# Substitutions in a minibinder against the flagellar protein FliT

The target was the flagellar protein FliT from Clostridium.

Target sequence: MSFWKEAIKLENLFLEYLEKDMFEEFNKHIKEREEFYNRHASEDSSEVAKFLNSNEYKEINKKVNDLYELKKDAIKKEIKELALSHKAAQEYRNNSFNGISYFSKKV

Starting binder sequence: MSFLDREGISFGDIFFILSALFDDLDDDDDDFDEDEKEFLFEFAKALIELAKEQLKEESDEDDEELLEKIEKLYKKAWKKAQ

Structure prediction before any mutation:
Amino acid sequence: MSFWKEAIKLENLFLEYLEKDMFEEFNKHIKEREEFYNRHASEDSSEVAKFLNSNEYKEINKKVNDLYELKKDAIKKEIKELALSHKAAQEYRNNSFNGISYFSKKV
Amino acid sequence: MSFLDREGISFGDIFFILSALFDDLDDDDDDFDEDEKEFLFEFAKALIELAKEQLKEESDEDDEELLEKIEKLYKKAWKKAQ
């Protein structure tokens, strides 16, 4: 398989991992990508540079970055909802117990 | 299905969550009140501790480097919130 075809396949794998919420695999793939390009660059650095400046790479890379930011924004929303829910639960417990809090006695 | 409701959490998941959290906490917009910020810093600290525990089980130099980045982001956000 040519370098160019392998590189495209490797870059498209990021999209699959993000679409499936496979963030551990996504992070491990960053290292695999770095090793792939470093290995090929030691043999032919101009071939790697040509690919990384290509429209084909730039289109895939833009899709990856856009999807990554979308996923990050979604998790930020969930974290905010968690913080609001935690605060509401504490206020409910304080208002619901008239001097009795048997769930919190042990600690 | 919510990402935070997933069964089991990996180092990669923790890193993603903390990166998103610190993007919000480093923002100058004041959408968070003091109680929410306190919760978020405690939540981040608990996740950092969990990430450290996972590294003890399966040490990896690349993951240790990512943990170092996260701890720097935590310190930066904490100083800004003071």

All structures and binding effects described here were computed, and it would take experiments to confirm them.

## 1. D to E at position 13

After the substitution of D to E at position 13, in the binder's first helix, the predicted affinity for the target was about the same. Neither the starting design nor this variant could be placed reliably on FliT, so there were no contacts to compare. Glutamate kept the negative charge and added only a methylene group of reach. The starting design remained the running best.

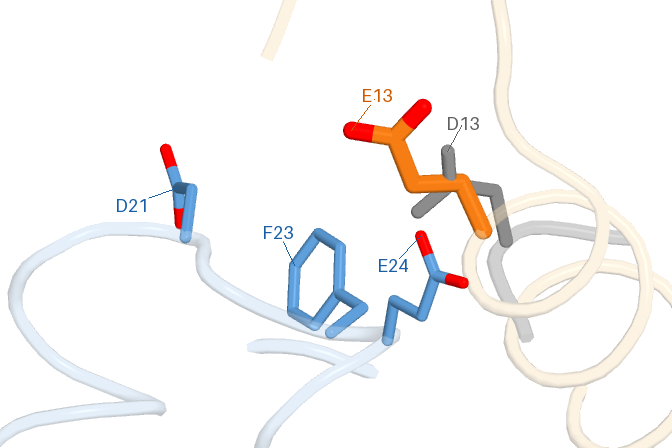
D to E at binder position 13, with the old side chain in gray, the new one in orange, and target residues D21, F23 and E24 in blue. The close-ups each come from a single predicted structure, whose polar contacts are dashed; the text follows the consensus of the predictions, so the two can differ.

## 2. F to I at position 32

Were F to I at position 32 adopted, the prediction was that the target would be held about equally tightly. This binder loop residue lost its aromatic ring but stayed hydrophobic. The binding mode was uncertain with either side chain, and the substitution was not kept.

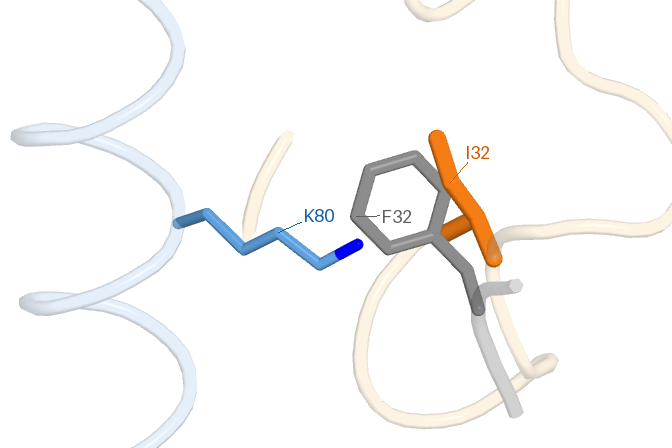
F to I at binder position 32, shown with target K80.

## 3. F to D at position 39

Given F to D at position 39, in the binder's second helix, the variant was expected to fall short of the running best in binding the target. No dependable contacts were available to explain the drop. Replacing a large nonpolar ring with a short carboxylate may have cost hydrophobic surface, helix stability or both.

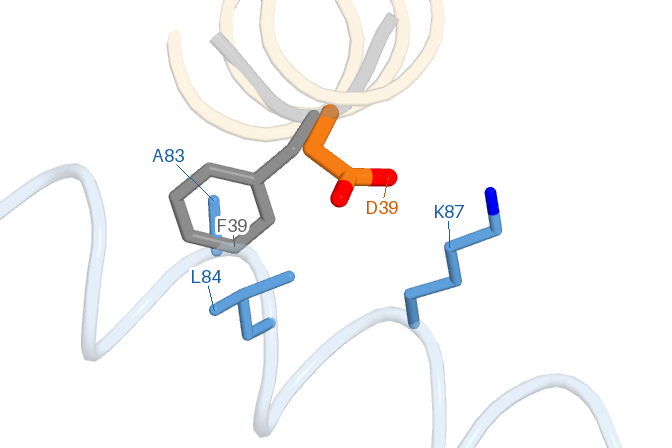
F to D at binder position 39, with the old binder laid onto the new pose and target A83, L84 and K87 drawn.

## 4. F to I at position 39

With F to I at position 39, the variant's predicted affinity stayed roughly level with the running best. Its placement on FliT was still unresolved, but the contrast with aspartate suggested that this helical position needed hydrophobic bulk more than the ring itself. The running best kept its phenylalanine.

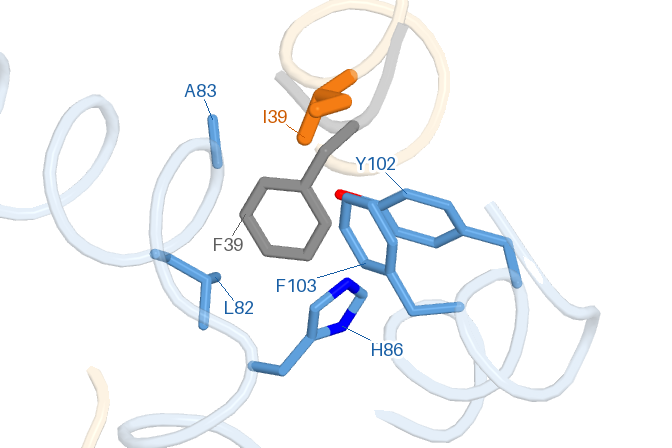
F to I at binder position 39, shown with target L82, A83, H86, Y102 and F103.

## 5. A to S at position 20

The sequence containing A to S at position 20, in the first helix, was modelled as binding with essentially unchanged tightness. Serine added a hydroxyl while keeping the side chain small. Without a trustworthy arrangement of the two chains, there was no telling whether that hydroxyl found a partner, and alanine stayed.

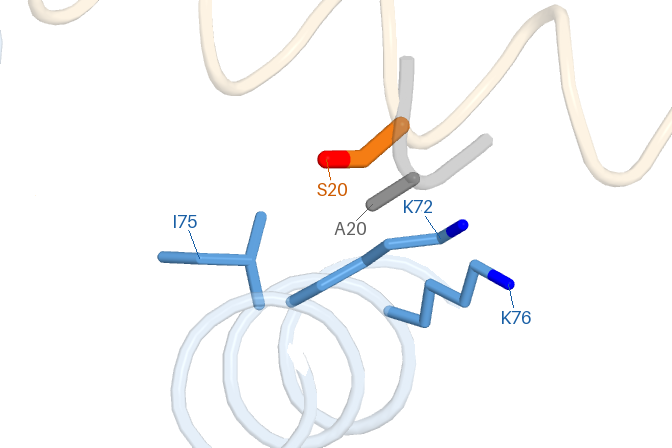
A to S at binder position 20, shown with target K72, I75 and K76.

## 6. E to A at position 36

After E to A at position 36, in the binder's second helix, the computed affinity was lower. Neither version docked convincingly, so the loss could not be traced to a contact. Alanine generally suits a helix, which made the missing charge or side-chain length the more plausible cause.

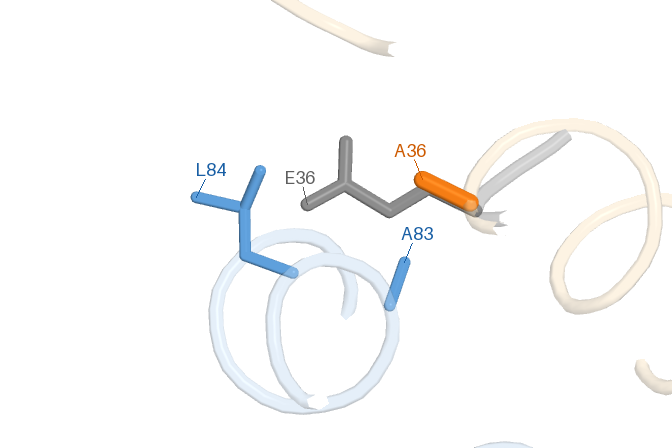
E to A at binder position 36, with the old binder superposed on the new pose and target A83 and L84 drawn.

## 7. S to Q at position 2

Had S to Q at position 2 been adopted, the modelled hold on the target would have been about as tight as before. The substitution put a longer neutral, polar side chain in the binder's N-terminal loop. The complex remained poorly defined, and the extra reach brought no evident benefit.

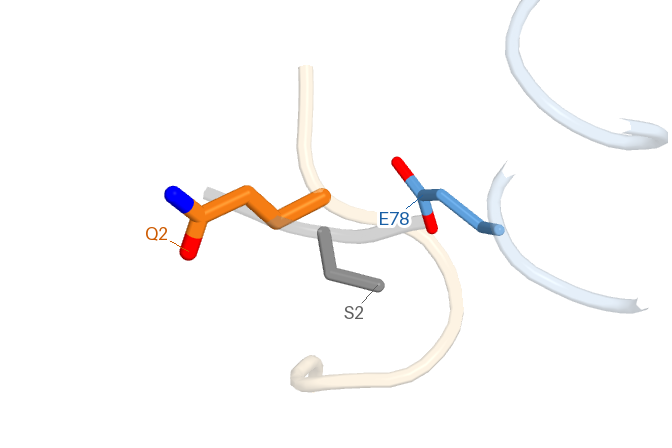
S to Q at binder position 2, shown with target E78.

## 8. F to H at position 39

Given F to H at position 39, the variant was expected to bind less well than the running best. Its contacts could not be assigned with confidence. Histidine retained a flat ring on the second helix, but a smaller and more polar one. Since isoleucine had been tolerated, hydrophobicity again looked more important than aromatic shape.

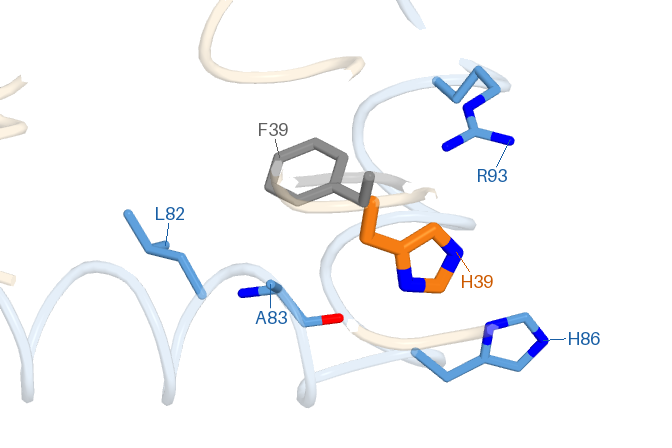
F to H at binder position 39, shown with target L82, A83, H86 and R93.

## 9. F to G at position 39

With F to G at position 39, the variant's predicted affinity sank below the running best. Glycine removed the side chain and may also have loosened the second helix. There was no reliable interface to inspect, but aspartate, histidine and glycine all lacked the bulky nonpolar character shared by phenylalanine and isoleucine, which probably accounted for the pattern.

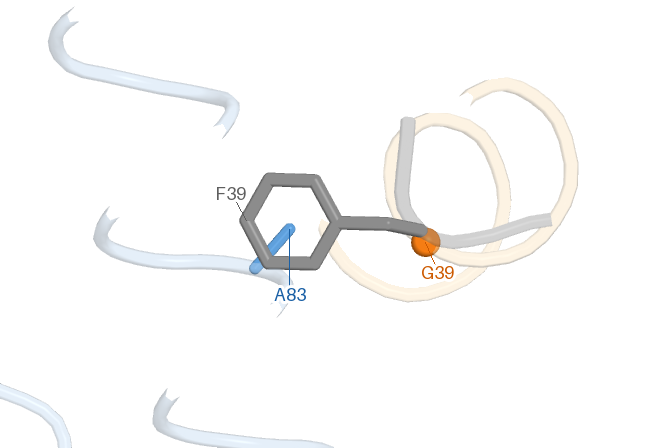
F to G at binder position 39, with the old binder overlaid on the new pose and target A83 drawn.

## 10. F to V at position 43

The sequence containing F to V at position 43 was predicted to bind the target more loosely. This site lay one turn along the second helix from binder F39, on the same face. Its partners were uncertain before and after, though valine's smaller surface and modest helix propensity were both possible causes. The starting design was still the running best.

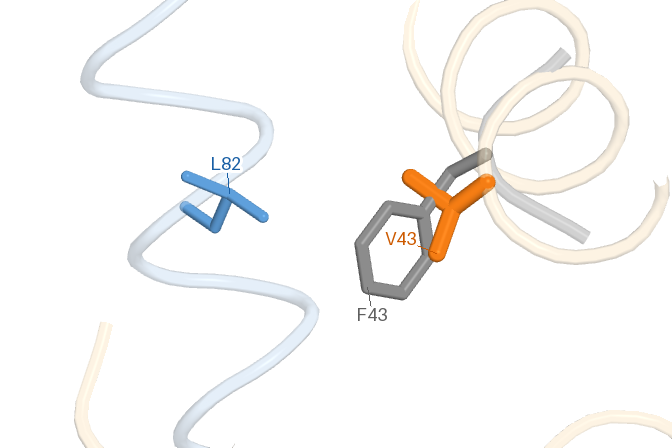
F to V at binder position 43, shown with target L82.

## 11. S to N at position 2

After S to N at position 2, the computed affinity was about the same. Whereas the serine could not be located reliably against FliT, binder N2 just grazed target E78. So marginal a contact from a terminal loop apparently added little, and the substitution was not carried forward.

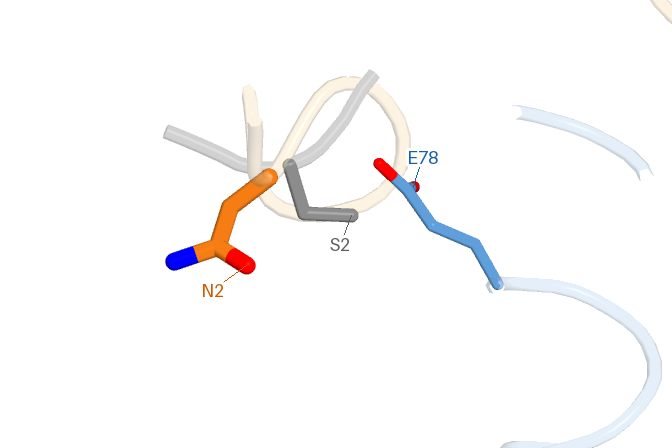
S to N at binder position 2, shown with target E78.

## 12. L to Y at position 4

Were L to Y at position 4 adopted, the target was expected to be held about as tightly as before. Tyrosine offered the N-terminal loop a ring and a hydroxyl in place of an aliphatic branch. The binder still found no well-defined seat on the target, and leucine was retained.

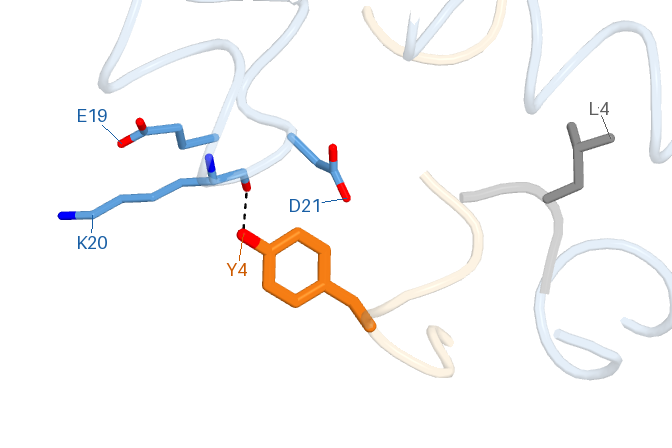
L to Y at binder position 4, with the old binder laid onto the new pose and target E19, K20 and D21 drawn.

## 13. S to H at position 2

Given S to H at position 2, the variant was expected to roughly equal the running best in binding the target. No firm contacts emerged for the imidazole, and serine stayed. Glutamine, asparagine and histidine had all made little difference, suggesting that this loop position was indifferent among these polar residues.

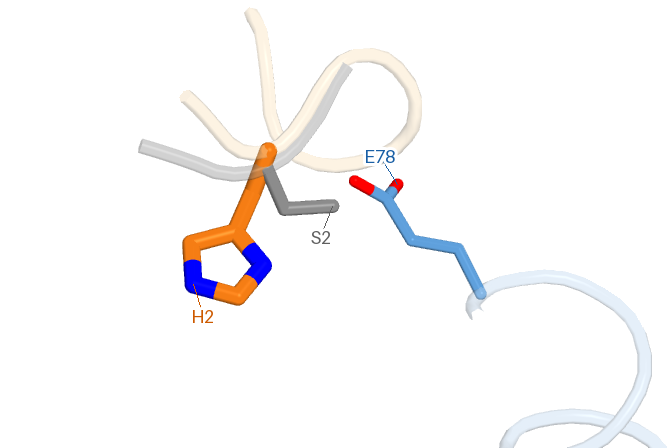
S to H at binder position 2, shown with target E78.

## 14. F to D at position 16

With F to D at position 16, in the binder's first helix, the variant's modelled affinity fell below the running best. The docking was ambiguous with either residue, so contacts gave no explanation. If this side chain faced nonpolar surroundings, a carboxylate would have been costly to bury there.

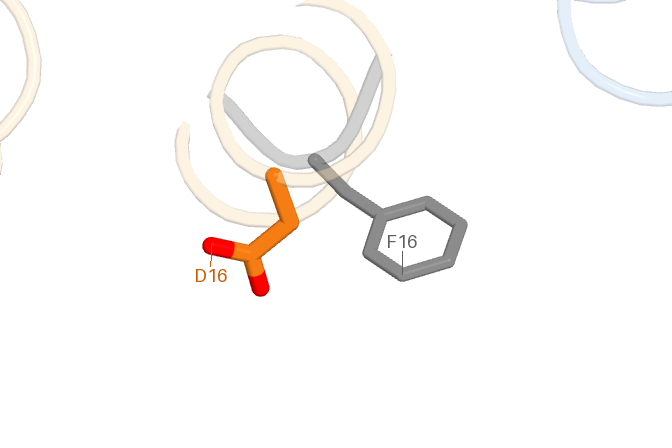
F to D at binder position 16, with the old binder superposed on the new pose and no target residue near enough to draw.

## 15. L to E at position 4

The sequence containing L to E at position 4 was predicted to bind with much the same tightness. The loop thus accepted a negative charge about as readily as it had tyrosine. With the binder's orientation unsettled, that tolerance said little about what the position might do in a formed interface. The running best did not change.

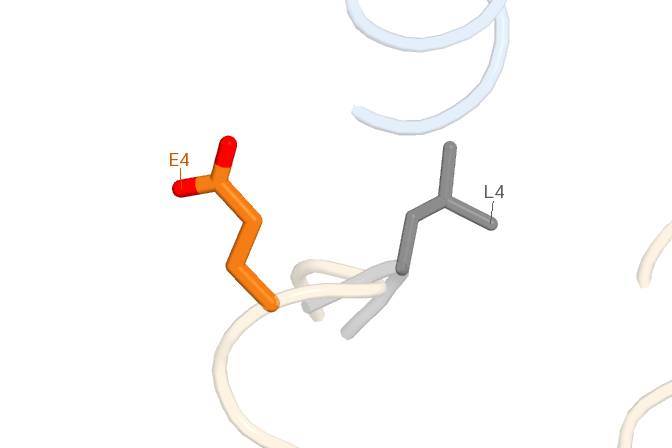
L to E at binder position 4, with the old binder overlaid on the new pose and no target residue close enough to show.

## 16. F to I at position 16

After F to I at position 16, the predicted affinity for the target was far higher, and this variant became the running best. The phenylalanine version had lacked a dependable placement, but the first helix now settled onto FliT, with binder I16 nestled against target F23, Y68, K72 and I75.

Those aromatic and aliphatic side chains, including the hydrocarbon stem of the lysine, made a largely nonpolar patch. The likeliest reading was that it selected for both chemistry and shape: aspartate was too polar, phenylalanine perhaps too bulky or flat, and the compact, branched isoleucine fitted.

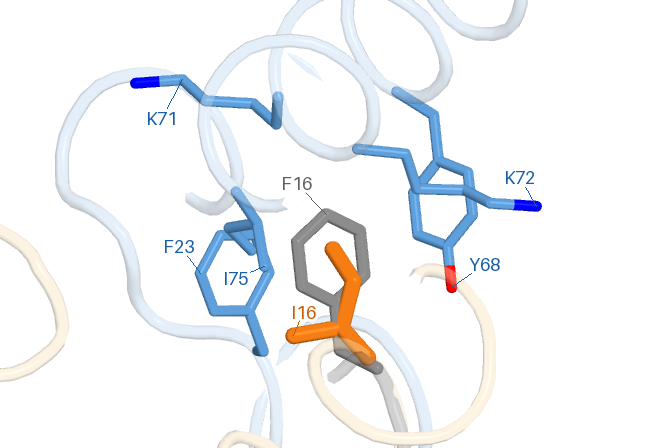
F to I at binder position 16, shown with target F23, Y68, K71, K72 and I75.

## 17. L to R at position 21

Had L to R at position 21 been adopted alongside I16, the target would have been held far more weakly, according to the prediction. On the first helix, binder L21 had rested against target I79, and R21 still did. The contact changes lay elsewhere. Binder S19 lost its hydrogen bond to target K72, binder D23 no longer lay against target K76, and the salt bridge from binder D63 to target K28 disappeared. A new contact between binder I17 and target I75 did not compensate.

Accommodating a long, positively charged side chain beside a hydrophobic residue, on a target helix rich in lysine, may have shifted the binder enough to disturb these interactions. The running best kept L21.

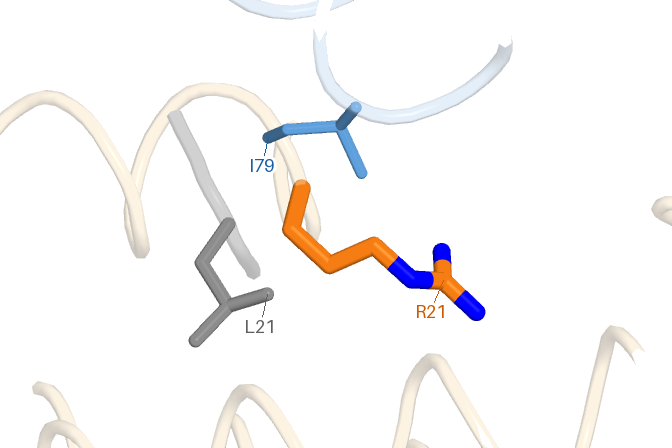
L to R at binder position 21, shown with target I79.

## 18. F to Y at position 3

Given F to Y at position 3, the variant was expected to surpass the running best in binding the target, and the substitution was kept together with I16. In the N-terminal loop, binder F3 had leaned on target F23 and I75 and made a backbone hydrogen bond to target E78. Y3 preserved all of this, added hydrogen bonds to target D21 and K71, and also pressed against target D21 and E78.

Tyrosine probably suited the site because its ring could cover the nonpolar patch while its hydroxyl reached the charged rim. Binder L4 also gained contact with target L82, and binder I17 with target I75. The latter had appeared in the R21 variant too, so it was unlikely to explain the gain alone.

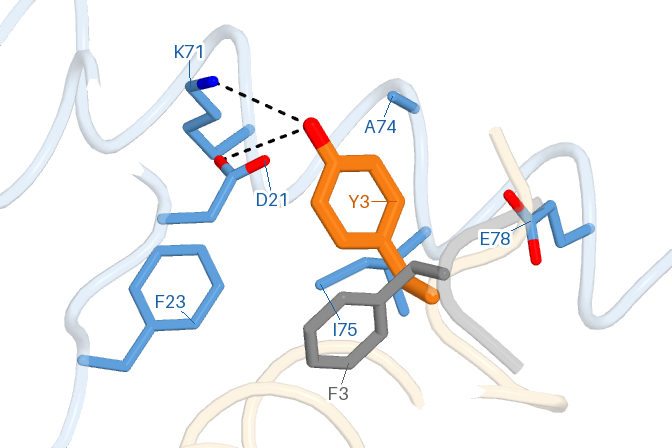
F to Y at binder position 3, shown with target D21, F23, K71, A74, I75 and E78.

## The final design and what FliT favored

The best design overall carried F to I at position 16 and F to Y at position 3. It was predicted to bind far better than the start, through a confidently modelled interface.

Final binder sequence: MSYLDREGISFGDIFIILSALFDDLDDDDDDFDEDEKEFLFEFAKALIELAKEQLKEESDEDDEELLEKIEKLYKKAWKKAQ

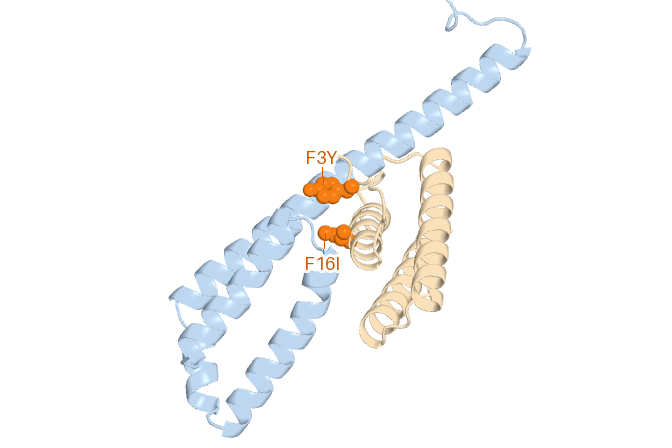
The whole final complex, with the target in pale blue, the binder in pale orange and the side chains that differ from the start as orange spheres.

The predictions favored a hydrophobic center with a polar rim. At the center, binder position 16 did best with a branched aliphatic side chain against target F23, Y68, K72 and I75, and position 3 with a ring that could also hydrogen bond to target D21 and K71. Binder L21, F39, L40 and F43 extended the nonpolar face over target I79, L82 and A83. That arrangement offered a plausible reason for the earlier preferences: phenylalanine or isoleucine at position 39, and phenylalanine over valine at position 43. Binder E36 lay against target A83, a contact that alanine may have been too short to make.

Around the rim, acidic binder residues formed salt bridges with target lysines: D23 with K72 and K76, D33 with K87, D60 and D63 with K28, and E65 with K31. None of these acids was substituted, so their individual worth remained untested. Binder positions 2, 4, 13, 20 and 32 tolerated the substitutions tried, but only in a background whose binding mode was uncertain.

On the binder, the predictions argued against phenylalanine or aspartate at position 16, arginine at 21, polar residues or glycine at 39, and trimming the side chain at 36 or 43. They favored isoleucine at 16, tyrosine at 3, leucine at 21 and bulky hydrophobic residues at 39 and 43.